Researcher: The target is a phage tail assembly protein from Burkholderiaceae: MLDKSFFVSPEVVGKDVQLKDGSTHKLYFRRVSSYDYQRFLNCLRSPSIDDRGMAYHVLVAASLCDADGKAALSLEKAKDLEEGVLERLFAVALELNKRQEDEPGNA

The starting nanobody, numbered sequentially along its chain, is: QLQLVESGGGLVQAGGSMRLSCAASGTGIILLMGWHRQAPGKQRELVARILIEIPQYDDSVKGRFTISRDNTKNTVYLQMNSLKVEDTAVYYCAAGVLFRGSLDNDRFDYWGQGTQVTVSS

The two are predicted to dock like this:
């Protein structure tokens, strides 16, 4: 039996997301699995324009959840997001999931 | 609106190493960062780019140059090893942001002022 620390944290992060109309919505995000993060990166590197366009939706659908960590948006429904909404959700999902790399010194 | 500031250029002997840095400041979600270079009398050419975490290199620098980024600082680095006289050029930092986005995500919207790299034999 592998320890729980081997697996992605079940932690859910709440964020207040403001839309262009000024309304604010409390939404929840989680860190995605290495599998889902690699799906996102593979979409970005794809030779297909359609696959590259799906990359943003893939990460949002994998990260957006309810307060209990259950997925809140399928990939198919994510394709119907308004462009500005997609951008804001993707920005939050990316910040939560991107790799942090400290530069050890100055050039 | 982004501003890009390069640093780290200078003079180095062939076979040597040099590290360039580029700090981005301003607003926007930076998806793409990269380095281009322009030698006297030549066209500006892509050297290396990094999309999110995915690097790509020109064939002339593969195995010698490494691009990396620190997303907490919005900074991109170019580690240049085994430098050759032909690497002599002005090196420009460039970046592409989400709001400029089309789905192809290959576009550089902002450019730095450039930093001179001179490799002597």
């Amino acid at each position: 039996m592998l320890d729980k620390s081997f697996f992605v944290s079940p932690e859910v992060v709440g964020k207040d997301v403001q839309l262009k109309d000024g309304s604010t919505h409390k939404l929840y995000f989680r860190r995605v699995s290495s599998y889902d993060y690699q799906r996102f990166l593979n979409c970005l590197r794809s030779p297909s324009i359609d696959d590259r366009g799906m990359a943003y939706h893939v990460l949002v659908a994998a990260s957006l959840c309810d307060a209990d960590g259950k997925a809140a948006l399928s990939l198919e429904k994510a394709k119907d997001l308004e462009e500005g909404v997609l951008e804001r959700l993707f920005a939050v999902a990316l910040e939560l999931n991107k790799r942090q790399e400290d530069e050890p010194g100055n050039a | 609106q982004l501003q890009l500031v390069e640093s780290g250029g200078g003079l180095v002997q062939a076979g040597g190493s040099m590290r360039l840095s580029c700090a981005a400041s301003g607003t926007g979600i930076i998806l793409l960062m990269g380095w281009h270079r322009q030698a006297p009398g030549k066209q500006r050419e892509l050297v290396a780019r990094i999309l999110i975490e995915i690097p790509q290199y020109d064939d002339s620098v593969k195995g010698r140059f490494t691009i990396s980024r620190d997303n907490t600082k919005n900074t991109v680095y170019l580690q240049m090893n085994s430098l050759k006289v032909e690497d002599t050029a002005v090196y420009y930092c460039a970046a592409g942001v989400l709001f400029r986005g089309s789905l192809d995500n290959d576009r550089f919207d902002y450019w730095g002022q450039g930093t001179q790299v001179t490799v002597s034999s």

Modeller: All structures and binding outcomes here are computed predictions, not measurements.

Researcher: The first round changes the binder's E to M at position 53, L to N at 98 and D to W at 104. What happens?

Modeller: The modelled interaction gets weaker. In the start, our template, E53 in CDR2 hydrogen bonds to target Y37 and the backbone of target R99. In CDR3, L98 rests against target Y56 and E87, while D104 only grazes target R52. The variant cannot be placed reliably, so its contacts are unknown and no single edit takes the blame.

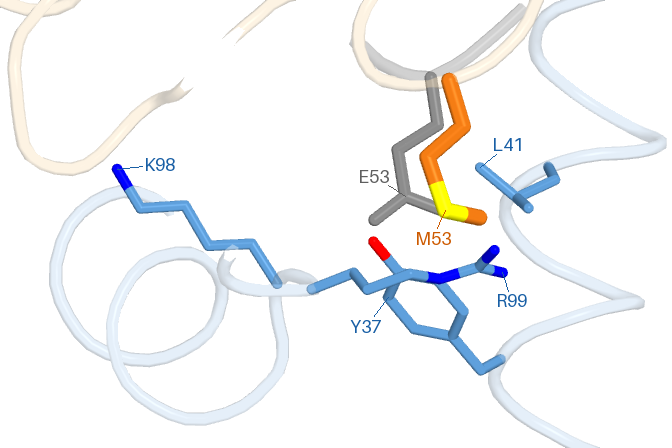
E to M at position 53, overlaid on the template's pose, with the old side chain gray, the new one orange and target Y37, L41, K98 and R99 blue. Throughout, dashed lines are the polar contacts of just the one model drawn; the text goes by what most predictions agree on, which may be fewer bonds.

Researcher: What about L to N at position 51, E to D at 53 and L to Y at 98?

Modeller: Together they are predicted to weaken binding. Binder L51 normally lies against target L44, a hydrophobic pairing that asparagine would probably serve poorly, and aspartate may be too short for the hydrogen bonds of E53. Both ideas are inferences, since no dependable binding arrangement emerges.

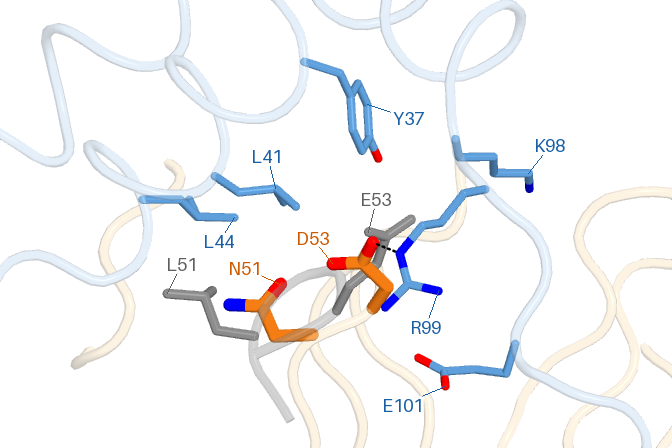
E to D at position 53 and L to N at 51, with target Y37, L44 and R99.

Researcher: And E to Y at position 53 alone?

Modeller: That is predicted to destabilize the complex, again leaving the binder's placement uncertain. Tyrosine can hydrogen bond, but it is bulky and neutral, so it may fit poorly where glutamate reaches target Y37 and R99. The start remains the template.

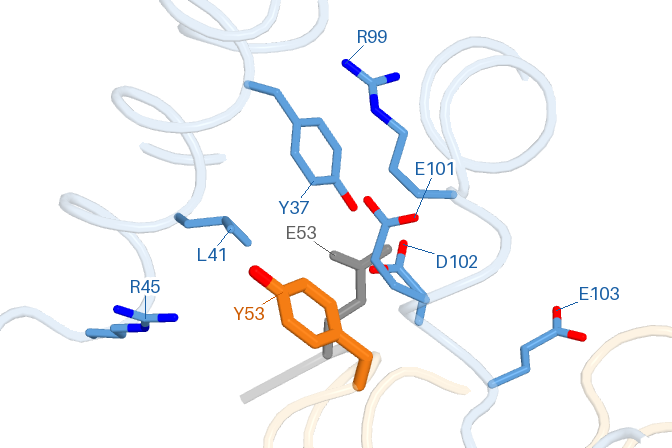
E to Y at position 53, with target Y37, L41, R45 and R99.

Researcher: Next is N to L at position 105, in CDR3.

Modeller: This variant is expected to be a stronger binder, and it becomes the template. Asparagine hydrogen bonds to target Y56, whereas leucine packs against both Y56 and target R52. Covering the ring and the arginine's hydrocarbon stem is probably worth more than that bond. Elsewhere, binder E53 gains packing with target L41 and R99, while framework Y77 loses its contact with target E103.

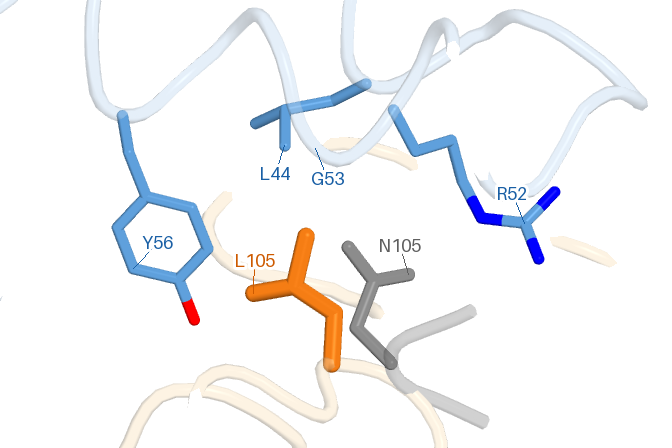
N to L at position 105, with target L44, R52, G53 and Y56.

Researcher: How does the template respond to R to E at position 49, I to T at 54 and R to P at 100?

Modeller: The modelled interaction weakens. In CDR2, R49 sits near the like-charged target R52, but glutamate finds no lasting partner. I54 contacts target L41, L44 and R45, while the smaller threonine keeps only R45. In CDR3, proline brushes target E87, where R100 has no regular contact. The binder also shifts, gaining contacts with target F90, R45 and E101 but losing those of E53 with target L41 and L105 with target R52. Reduced hydrophobic packing is one possible cause.

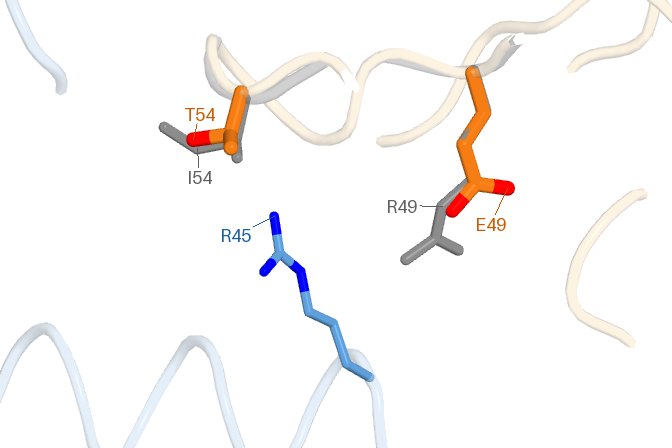
I to T at position 54 and R to E at 49, with target R45 and the old binder overlaid on the new pose.

Researcher: Suppose CDR3 takes G to R at position 101, S to R at 102 and L to M at 103.

Modeller: That set is predicted to destabilize the complex. Binder L103 nestles against target Y56, E83 and E87, with a backbone hydrogen bond to Y56, while methionine merely skims target I49. G101 and S102 lightly touch target E83 and E87, yet neither arginine forms a salt bridge with those acids. The loop seems to lose an anchor and gain little.

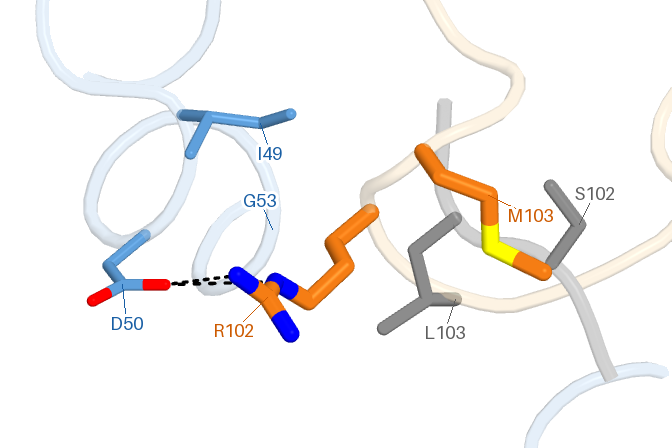
L to M at position 103 and S to R at 102, with target I49, D50 and G53 and the old binder overlaid on the new pose.

Researcher: What does D to Q at position 106 do?

Modeller: It is predicted to weaken binding greatly. D106 in CDR3 forms a salt bridge with target R52, which neutral glutamine cannot reproduce. The lost charge probably contributes, though the variant has no trustworthy placement to inspect.

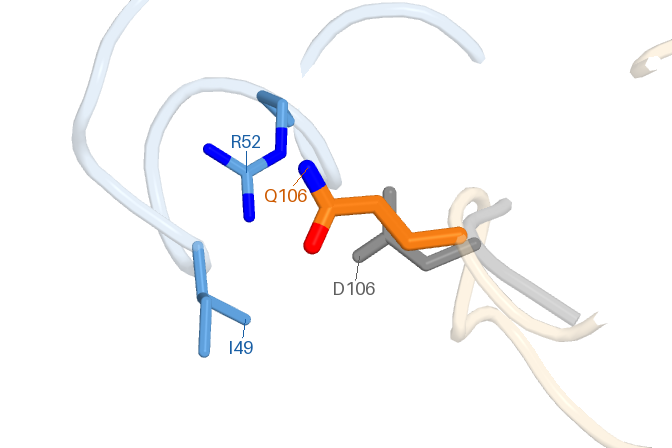
D to Q at position 106, with target I49 and R52.

Researcher: And L to K at position 98?

Modeller: A weaker binder is expected. Leucine lies across target Y56, E87 and A91, while lysine holds no consistent contact, even with the acidic E87. CDR2 also loses packing with target F40, L41 and L44. This suggests that a nonpolar side chain at 98 helps seat both loops.

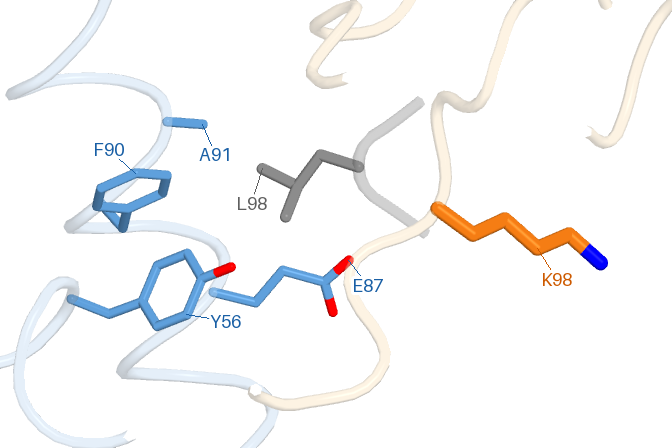
L to K at position 98, with target Y56, E87, F90 and A91.

Researcher: This round makes the E to M edit at position 53 by itself.

Modeller: The modelled interaction gets much weaker, with no reliable docking. In this template, E53 hydrogen bonds to target Y37, packs against Y37, L41 and R99, and forms a salt bridge with R99. Methionine offers similar length without the carboxylate, so the polar interactions appear to matter most.

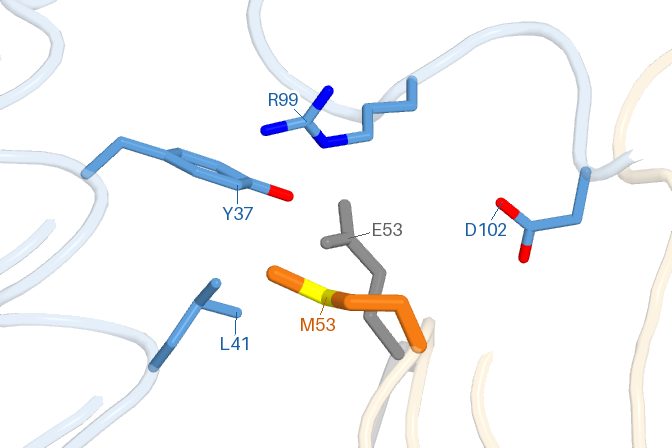
E to M at position 53, overlaid on the template's pose, with target Y37, L41, R99 and D102.

Researcher: What about D to V at position 106?

Modeller: The edit is predicted to weaken binding. Valine leans against target R52 but cannot form the salt bridge, which binder D104 takes over. That partial compensation may explain why the setback is smaller than with glutamine.

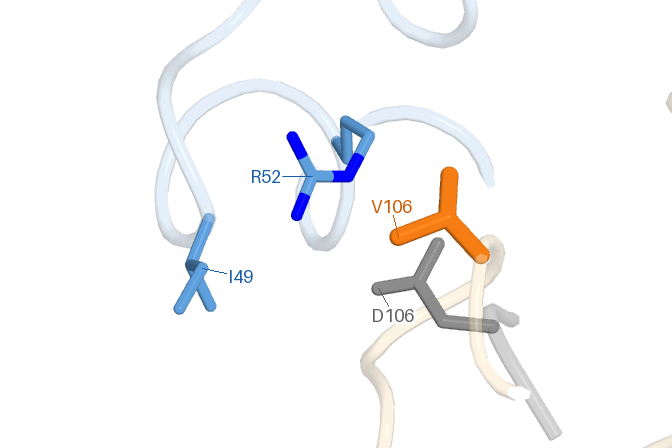
D to V at position 106, with target I49 and R52.

Researcher: How does R to T at position 49 fare?

Modeller: It is predicted to destabilize the complex severely, and the binder's position becomes uncertain. The contacts do not explain this: binder R49 is close to target R52, so removing its charge might have been expected to ease repulsion.

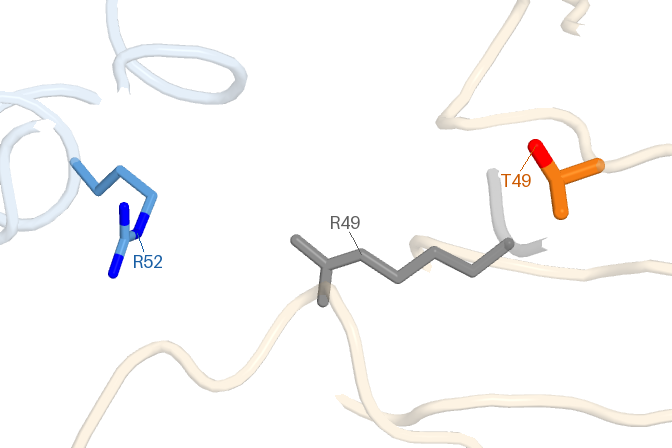
R to T at position 49, with target R52.

Researcher: Now take E to D at position 53, R to K at 100 and L to Y at 105.

Modeller: This is expected to be a much weaker binder, with no convincing fit to the target. Aspartate keeps the charge of E53 but may not span target Y37 and R99, and tyrosine may crowd the place where L105 meets target R52 and Y56. R100 has no persistent contact to lose. The effects cannot be separated.

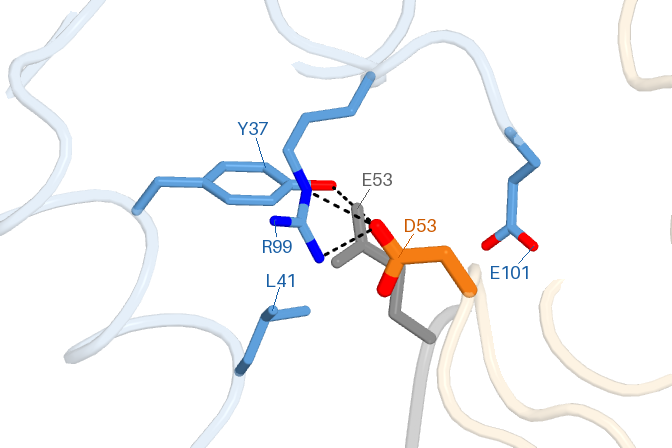
E to D at position 53, with target Y37, L41, R99 and E101.

Researcher: What follows from I to T at position 29, F to G at 99 and D to N at 104?

Modeller: The modelled interaction gets much stronger, and all three edits enter the template. In CDR1, I29 packs against target A91, whereas threonine only grazes A91 and L94. Binder position 99 brushes target E87 both before and after. N104 lightly touches target I49, where D104 has no stable partner. These slight contacts do not explain the gain. Glycine might let CDR3 settle more comfortably, but no edit is isolated.

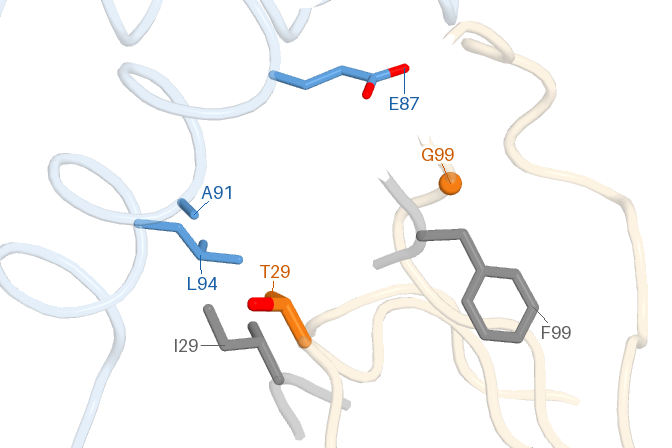
F to G at position 99 and I to T at 29, with target E87, A91 and L94.

Researcher: Then come T to S at position 29, L to I at 51 and S to D at 102.

Modeller: They are predicted to weaken binding sharply. Serine loses the faint contacts of T29 with target A91 and L94, isoleucine still meets target L44, and binder L98 comes away from target Y56. S102 skims target E83 and E87, while aspartate skims only E83. Placing an acid beside those acids may be unfavorable, as may the different branching at 51.

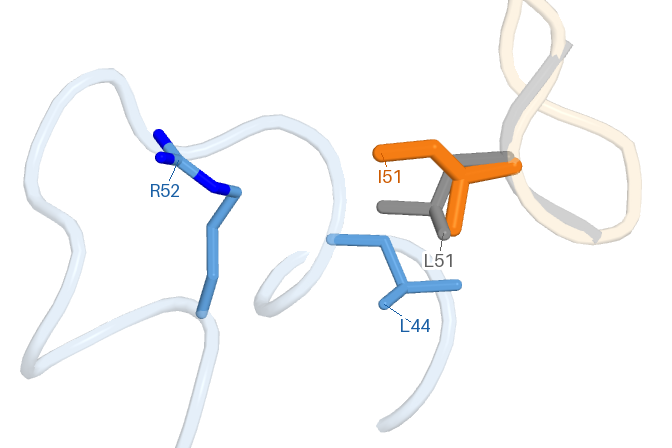
L to I at position 51, with target L44 and R52.

Researcher: What about L to F at position 31, L to I at 51 and G to F at 99?

Modeller: A much weaker binder is expected. In CDR1, phenylalanine loses the light contacts of L31 with target Y56, F90 and L94, while position 51 keeps target L44. F99 goes beyond glycine's glancing touch, making a backbone hydrogen bond to target E87 and packing against R88 and A91. Binder D106 gains target I49, but L98 loses target E87. Added contacts evidently need not improve the prediction. Both variants with I51 fare badly, though neither isolates it.

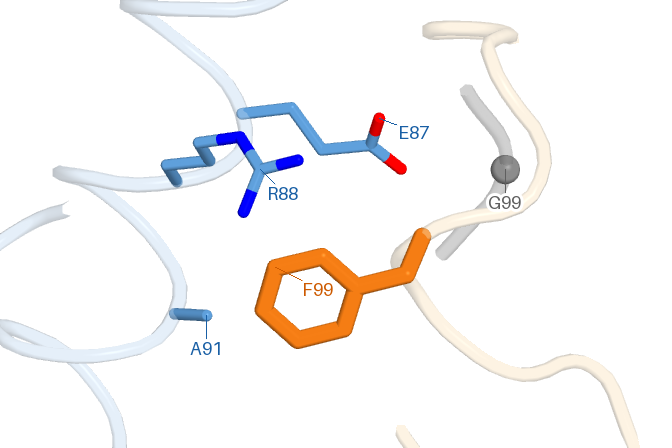
G to F at position 99, with target E87, R88 and A91.

Researcher: And D to E at position 106?

Modeller: The modelled interaction gets weaker. The salt bridge with target R52 survives, but binder I52 loses its packing with target L94, and L103 loses its backbone hydrogen bond to target Y56. The longer acid may keep its partner at the cost of the fit elsewhere.

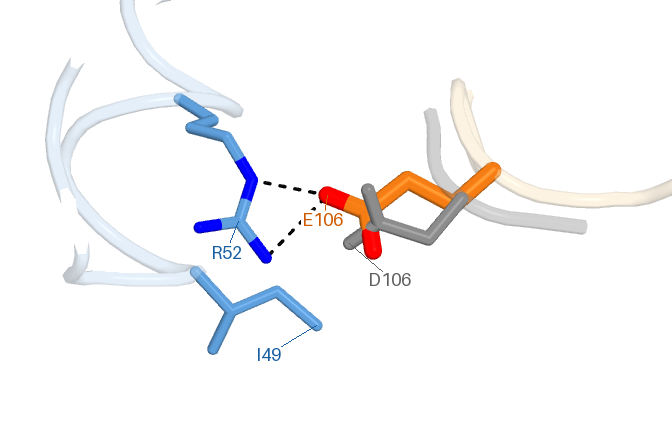
D to E at position 106, with target I49 and R52.

Researcher: Which design ranks best overall?

Modeller: The template carrying I to T at position 29, F to G at 99, D to N at 104 and N to L at 105. It is expected to be a much stronger binder than the start, and its interface is predicted with moderate confidence. Its sequence is: QLQLVESGGGLVQAGGSMRLSCAASGTGTILLMGWHRQAPGKQRELVARILIEIPQYDDSVKGRFTISRDNTKNTVYLQMNSLKVEDTAVYYCAAGVLGRGSLNLDRFDYWGQGTQVTVSS

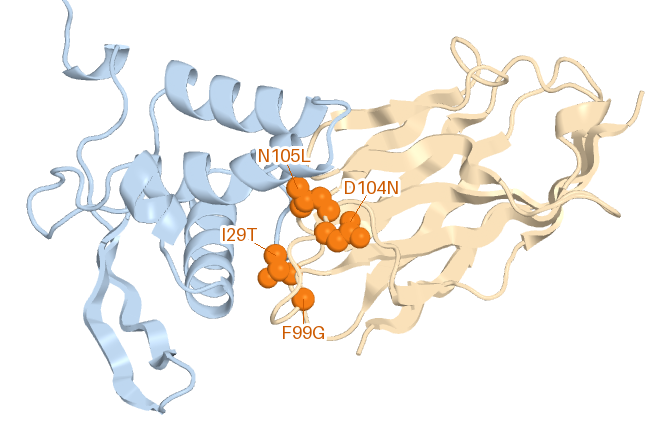
The whole final complex, with the target pale blue, the binder pale orange and side chains that differ from the start as orange spheres.

Researcher: So what does this target want from a binder?

Modeller: The predictions favor hydrophobic packing alongside precisely placed acids. In CDR2, L51, I52 and I54 cover target F40, L41, L44 and L94, while glutamate at 53 engages target Y37 and R99. In CDR3, leucines at 98, 103 and 105 gather around target Y56, and aspartate at 106 pairs with target R52. Binder T29, G99 and N104 are favored as a set, and R49 is worth keeping despite its like-charged neighbor.

The predictions argue against neutralizing either acid, lengthening the one at 106 or putting lysine at 98. Shortening the acid at 53, adding polarity at 51 or 54 and using isoleucine at 51 also look unfavorable, though that evidence comes only from combined edits.